Student: Which surface of the target does the binder cover?

Tutor: The target is a relaxase/mobilization nuclease domain-containing protein from Haloarcula, and the site spans the edge of a beta sheet and the helices and loops beside it. All structures and outcomes here are computed, and none has been tested experimentally.

Student: The target sequence is: MIVKSDFQTGSAGNLITYISEDAERTVEIRDSTGRKLSEKEIEAFVERSETADMQRQFIIAPDPDAGYTAAEIDQCTRSTLNDWKAEKPSVEYVYGVHARPESGKSHAHVAAIGKQRDLHMETDDLTNLREQTRERFRERTRLRSRERVQERSVTAEQEREVTQAQEGYDDI

The starting minibinder, 66 residues long, is: MIVILYFRNFDSNELILNVDDDDDGSRRFVVPLNDDGRIDDEEWEYLKEILSEEAIEILEEVFGRR

This is the structural model for those sequences.
């Protein structure tokens, strides 16, 4: 039960609680560098949020038909948010990825804090964020194709290297 | 693609939702919450009539029955 007066300022503790309460599984909380936060680092974020001017929460859900993995969603979400905050010096965020590998409906939850001037969003700002997110996922789809080509090339190179090393031992 | 921006107003115990998806565009809702911080069945029926199935599935994970 949440007492109204204790949460009126929109503390990030309330934001992180919403993310954690809605996840039935352990969700790793990460920052803008992609590093998993410790409990102390999460507590420090919550503490900073208590003096923050504004807080916002996002859910970013790519199209399930594309079948993005949790790792792809992690990368695309972080890239999008880092572009979004690039001109917003007061913004810091944390996020967690909810993996749904069977349905392809994996998505990210984001908690951001900062000053109102940096976190203020109109309807057009939300639409622009969605379009920027879509472009990041499209880039990921193209990279997925190149990675498959590179994997085949690396595998062939590794097979040649192993064979050459084995023949070198035979010479000794 | 769906982007959902939300905020809980603890003074009014309401959820402010902004949902932007490919099918319906950008839409804003004010949704009352119960004492547990969840959305009641009557409010879910309303949202299900006006939001896409994909948006509802995501919102149910966040604010649905637990």
């Amino acid at each position: 039960m949440i007492v109204k007066s204790d949460f009126q300022t929109g503390s990030a503790g309330n934001l992180i609680t919403y993310i954690s309460e809605d996840a039935e599984r352990t969700v790793e909380i990460r920052d803008s560098t992609g590093r998993k936060l410790s409990e102390k680092e999460i507590e420090a974020f919550v503490e900073r949020s208590e003096t923050a001017d504004m807080q916002r929460q996002f859910i970013i859900a790519p199209d399930p038909d594309a079948g993005y993995t949790a790792a792809e969603i992690d990368q695309c979400t972080r890239s999008t948010l880092n572009d979004w905050k690039a001109e917003k010096p007061s913004v810091e965020y944390v996020y967690g990825v909810h993996a749904r590998p069977e349905s392809g409906k994996s998505h990210a939850h984001v908690a951001a804090i900062g000053k109102q001037r940096d976190l203020h969003m109109e309807t057009d700002d939300l639409t622009n964020l969605r379009e920027q997110t879509r472009e990041r996922f499209r880039e990921r789809t193209r990279l997925r194709s190149r990675e498959r080509v590179q994997e085949r090339s690396v595998t062939a190179e590794q097979e040649r290297e192993v064979t050459q090393a084995q023949e070198g031992y035979d010479d000794i | 693609m769906i982007v959902i921006l939300y905020f809980r107003n603890f003074d009014s115990n309401e959820l402010i939702l902004n949902v932007d998806d490919d099918d319906d565009g950008s839409r804003r809702f004010v949704v009352p919450l119960n004492d547990d911080g969840r959305i009641d069945d009557e409010e879910w029926e309303y949202l299900k009539e006006i939001l896409s199935e994909e948006a509802i599935e995501i919102l149910e994970e966040v604010f649905g029955r637990r």

Does mutating binder Met1 to Glu leave affinity intact?

Tutor: No, predicted affinity drops. Neither version of this terminal residue comes with a reliable pose, so contacts cannot explain why. The starting design remains the current lead.

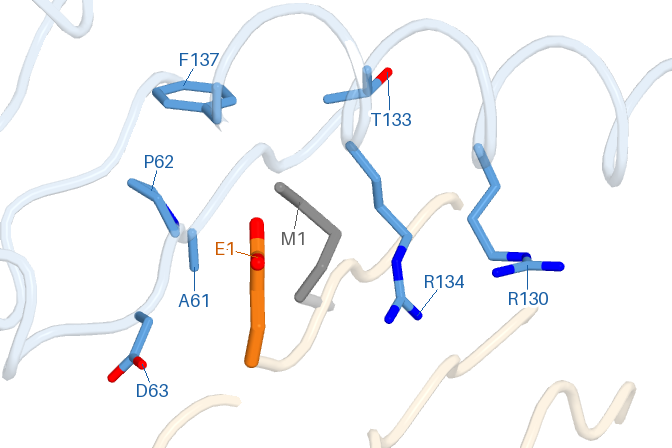
Met1 to Glu near target Pro62, Arg130 and Phe137, with the old side chain gray, the new one orange and target residues blue. Only one of the repeated predictions is pictured each time, with dashes for its possible hydrogen bonds; the text goes by what most predictions agree on, which may be fewer bonds.

Student: What is the expected effect of Asp11 to Glu?

Tutor: Essentially none. The longer acid, in a binder loop, finds no lasting partner on the target, and is not kept.

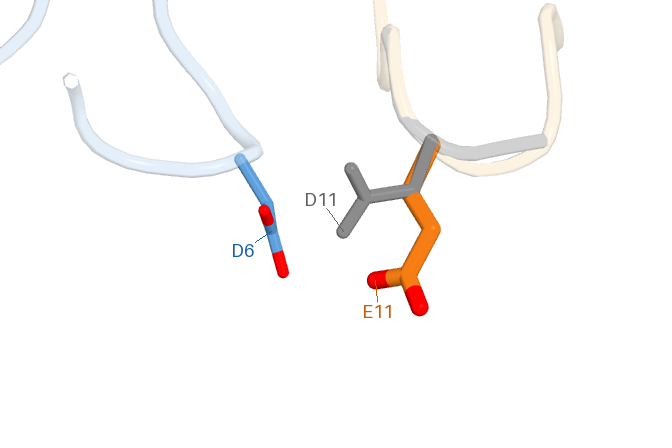
Asp11 to Glu near target Asp6, with the old binder laid onto the new pose.

Student: My colleague thinks Ser26 to Ala with Val62 to Leu binds more poorly. Is that true?

Tutor: No, it is predicted to bind more strongly, and becomes the current lead. A credible pose emerges, with Leu62, in the binder's second helix, against target His109, and loop residue Ala26 grazing target Thr123 and Thr127. Leucine's extra reach may help, but the two effects cannot be separated.

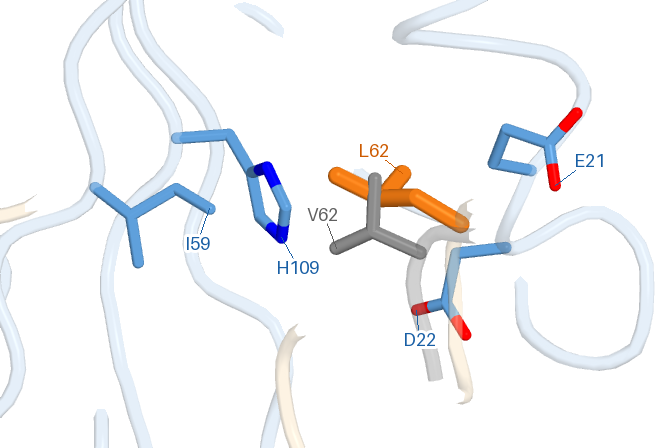
Val62 to Leu near target Ile59 and His109.

Student: Is the Leu62 to Phe variant a stronger binder or a weaker one?

Tutor: A much weaker one, by prediction. Leucine rests on target His109, whereas phenylalanine leaves no dependable pose. The rigid ring is perhaps too bulky here.

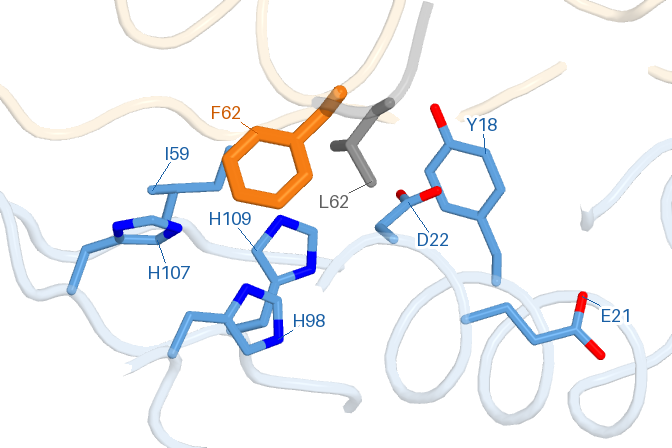
Leu62 to Phe near target Tyr18, Ile59 and His109.

Student: Does Asn18 to Leu weaken or strengthen the association?

Tutor: It strengthens it in the model, and is carried forward. On the binder's second strand, asparagine only brushes target Leu126, while leucine packs against target Glu122 and Thr123, plausibly suiting their carbon-rich portions. The pose also shifts: binder Leu5 reaches target Met121 and binder Phe7 reaches target Arg56, while binder Asp22 loses its salt bridge to Arg134. The gain may therefore not be purely local.

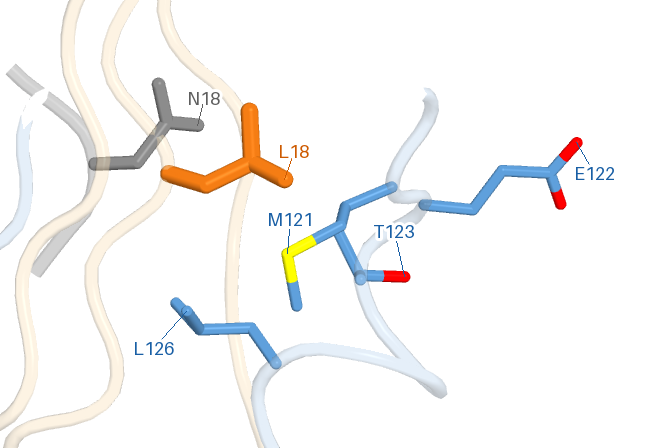
Asn18 to Leu near target Met121, Glu122, Thr123 and Leu126.

Student: Is Val3 to Met affinity-enhancing, affinity-reducing or neutral?

Tutor: Affinity-enhancing, as computed, so it joins the current lead. Valine, on the first strand, touches target Leu126 and Arg130. Methionine keeps these and adds Ile60, Leu129 and Thr133, suggesting that a long, flexible side chain better fills the greasy space between the target's sheet and helix.

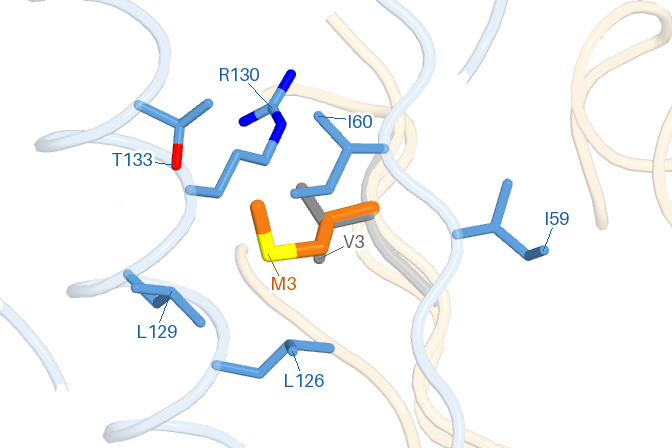
Val3 to Met among target Ile60, Leu126, Leu129, Arg130 and Thr133.

Student: Does Ile4 to Met with Leu5 to Ile leave affinity intact?

Tutor: No, predicted affinity falls sharply. Met4 preserves the first strand's backbone hydrogen bond and packing with target Ile59. Ile5 still meets target Phe58, Met121 and Leu126, but loses Arg56. Such a small change hardly explains the drop, and either mutation could be responsible.

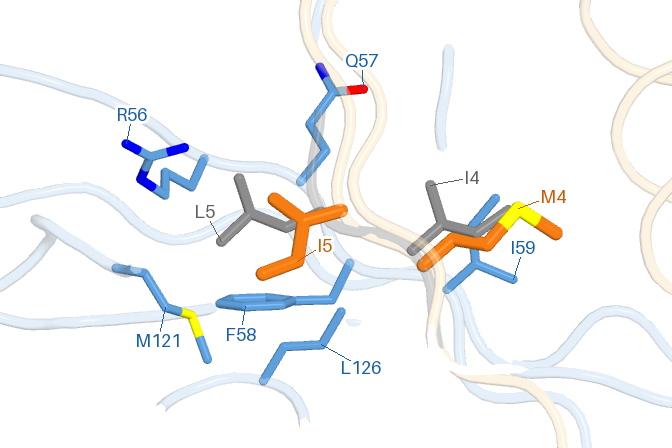
Ile4 to Met and Leu5 to Ile near target Arg56, Phe58 and Ile59.

Student: What should I expect from Met1 to Gly with Ile4 to Pro?

Tutor: Greatly diminished binding is expected, with no reliable pose. In the current lead, Met1 lies against target Pro62, Arg130, Thr133, Arg134 and Phe137, packing that glycine cannot supply. Proline lacks the amide hydrogen used in strand pairing, so it probably disrupts the link to target Ile59. Either could suffice.

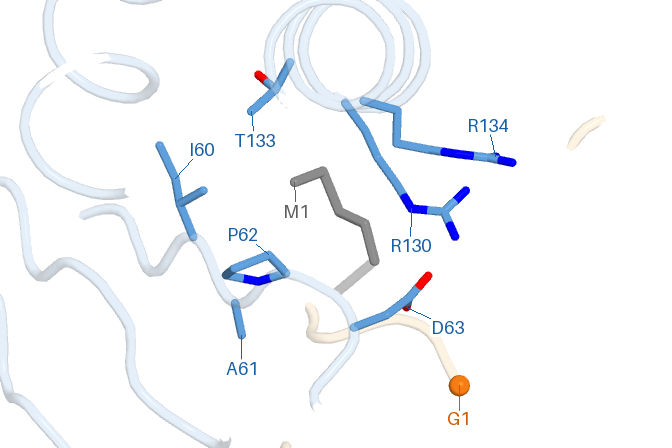
Met1 to Gly near target Pro62, Arg130 and Thr133, with the variant laid onto the earlier design's pose.

Student: Is my colleague right that Ala26 to Ile binds more poorly?

Tutor: Yes, far more poorly according to the prediction. Alanine now nestles against target Thr123 and Leu126, its backbone hydrogen-bonded to Thr127. Isoleucine yields no convincing pose, probably because a branched side chain crowds this close approach.

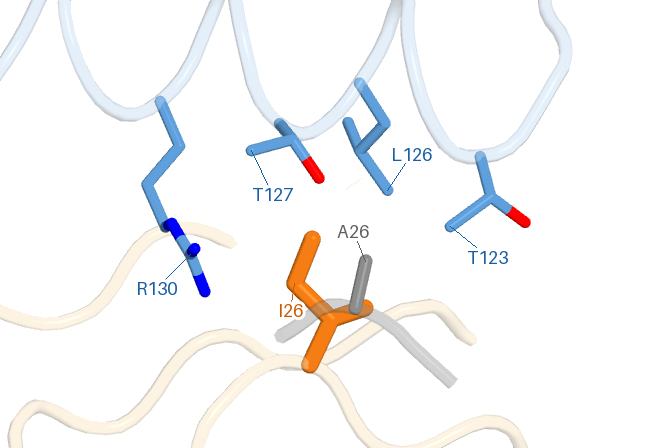
Ala26 to Ile near target Thr123, Leu126 and Thr127.

Student: Is Asp22 to Glu a stronger binder or a weaker one?

Tutor: Weaker, as modelled. Aspartate in this loop only skims target Arg130, while glutamate forms salt bridges with Arg130 and Arg134. However, binder Met1 and Asp20 lose their backbone hydrogen bonds to Arg130, and Ala26 comes away from target Leu126. In this pose, the new bridges may cost more than they bring.

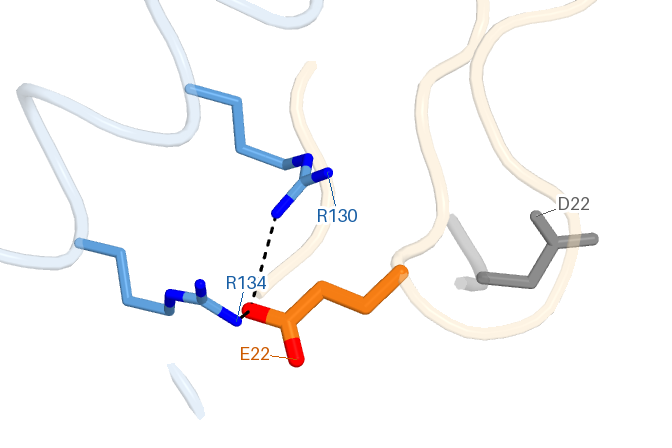
Asp22 to Glu near target Arg130 and Arg134.

Student: Does Met1 to Glu with Glu57 to Trp weaken or strengthen the association?

Tutor: It is predicted to weaken it severely, and no trustworthy pose remains. Glutamate puts a charge where Met1 packs by target Pro62 and Phe137, and tryptophan cannot keep the salt bridge from the binder's second helix to target Lys105. The first mutation also fares poorly alone in the starting design, but its share here is unknown.

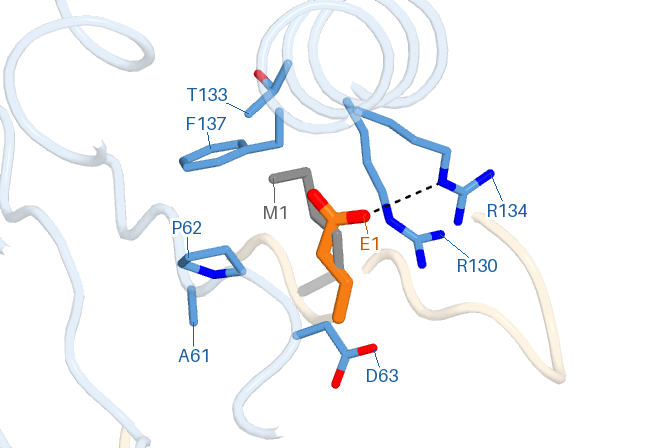
Met1 to Glu near target Pro62, Arg130, Arg134 and Phe137.

Student: How would you categorise Leu5 to Ile with Asp20 to Pro?

Tutor: Strongly affinity-reducing in the model, without a credible pose. Asp20, on the second strand, hydrogen-bonds to target Thr127 and holds Arg130 through both a salt bridge and its backbone. Proline removes the charge and constrains that backbone, though Ile5 may also disturb the packing on target Phe58.

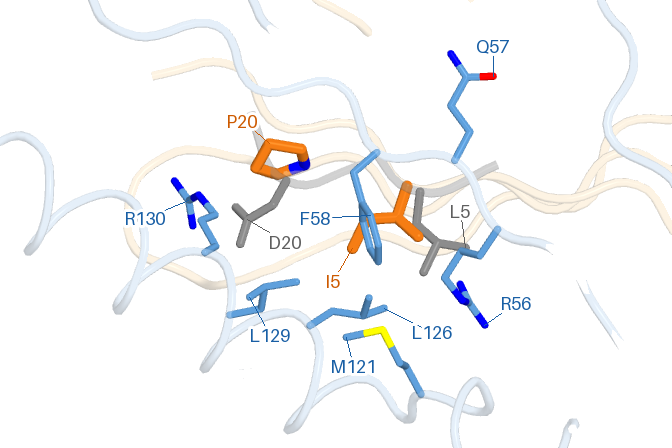
Leu5 to Ile and Asp20 to Pro near target Phe58, Leu126 and Arg130.

Student: Does Asp20 to Leu alone leave affinity intact?

Tutor: No, computed affinity drops steeply. Leucine packs on target Leu126 and Arg130, but the salt bridge and the hydrogen bonds to Thr127 and Arg130 disappear. New hydrogen bonds from binder Glu61 to target His98 and His109 do not compensate. This position appears to need its polar contacts.

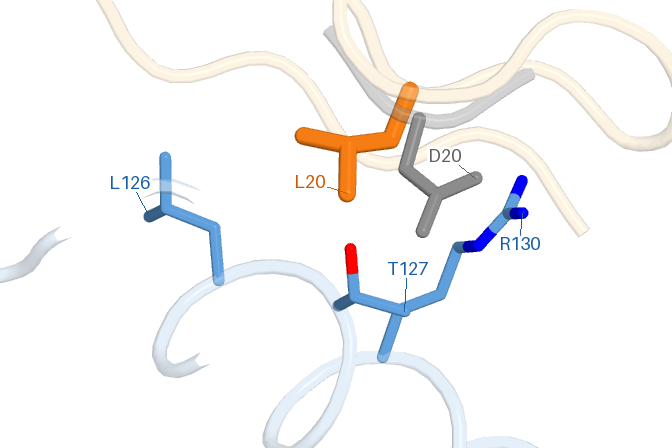
Asp20 to Leu near target Leu126, Thr127 and Arg130.

Student: What is the expected effect of Leu5 to Ser with Glu54 to Tyr?

Tutor: Greatly enhanced binding is expected, and this becomes the current lead. Serine gives up leucine's packing on target Met121 and Leu126, but stays against Phe58 and hydrogen-bonds to Arg56 and the backbone of Gln57. Binder Leu18 now covers Met121.

On the second helix, Glu54 has no stable partner, whereas tyrosine lies against target Ala61, Pro64 and Lys105 and hydrogen-bonds to the Lys105 backbone. Both mutations seem to pair packing with a well-placed hydroxyl, but neither is tested alone.

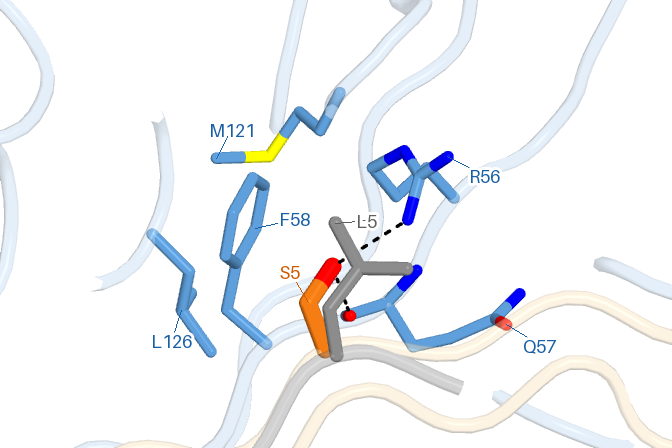
Leu5 to Ser near target Arg56, Gln57 and Phe58.

Student: My colleague suspects Phe7 to Tyr with Arg28 to Lys binds more poorly. Does it?

Tutor: No, predicted binding is comparable, and the current lead stays. Tyrosine keeps the first strand's packing on target Met54 and Arg56 and adds the target's own Phe7, while binder Phe10 loses target Ser11. On the third strand, lysine, like arginine, only grazes the target around Thr123.

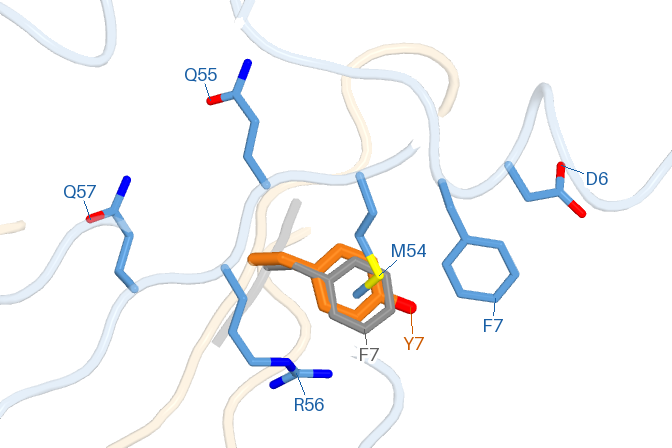
Phe7 to Tyr near target Phe7, Met54 and Arg56.

Student: Is Asp11 to Glu with Asp22 to Glu stronger or weaker?

Tutor: Neither; it is modelled as binding about equally, and is not kept. Position 11 still has no steady partner. Position 22 now hydrogen-bonds to target Arg130 through its backbone, which either acid can do. Glutamate's earlier penalty there thus seems to depend on context.

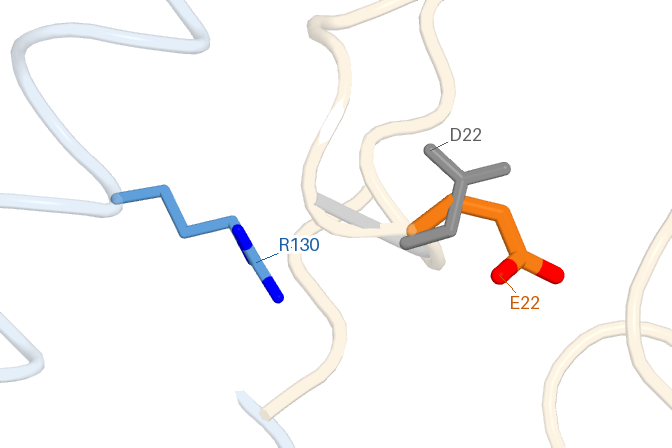
Asp22 to Glu near target Arg130.

Student: Which design is best overall?

Tutor: The one carrying Val3 to Met, Leu5 to Ser, Asn18 to Leu, Ser26 to Ala, Glu54 to Tyr and Val62 to Leu. It has a confidently modelled interface and far better predicted binding than the start.

Its sequence is: MIMISYFRNFDSNELILLVDDDDDGARRFVVPLNDDGRIDDEEWEYLKEILSEYAIEILEELFGRR

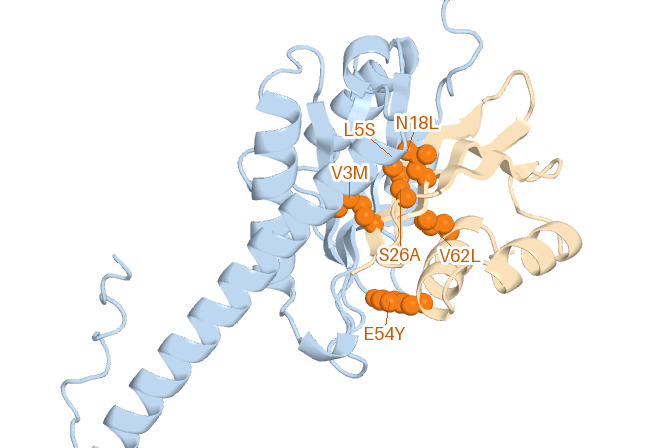
The whole final complex, with the target pale blue, the binder pale orange and side chains that differ from the start as orange spheres.

Student: So what does this target want from a binder?

Tutor: The predictions favor a first strand that extends the target's sheet, with binder Ile2, Ile4 and Tyr6 pairing with target Ala61, Ile59 and Gln57. They favor long hydrophobic side chains at binder positions 1 and 3, leucine at 18 against target Met121 and Leu126, an acid at 20 for target Thr127 and Arg130, and a small residue at 26.

On the second helix, they favor leucine at 62 by target Tyr18, Ile59 and His109, and Tyr54 in combination with the first strand's Ser5. Binder Glu57 and Glu61 add salt bridges to target Lys105 and Arg100.

They disfavor extra bulk at 26 or 62, replacing the acid at 20, glutamate at 1 and, less certainly, proline in the contacting strands or isoleucine at 5. An added salt bridge alone does not guarantee better predicted binding.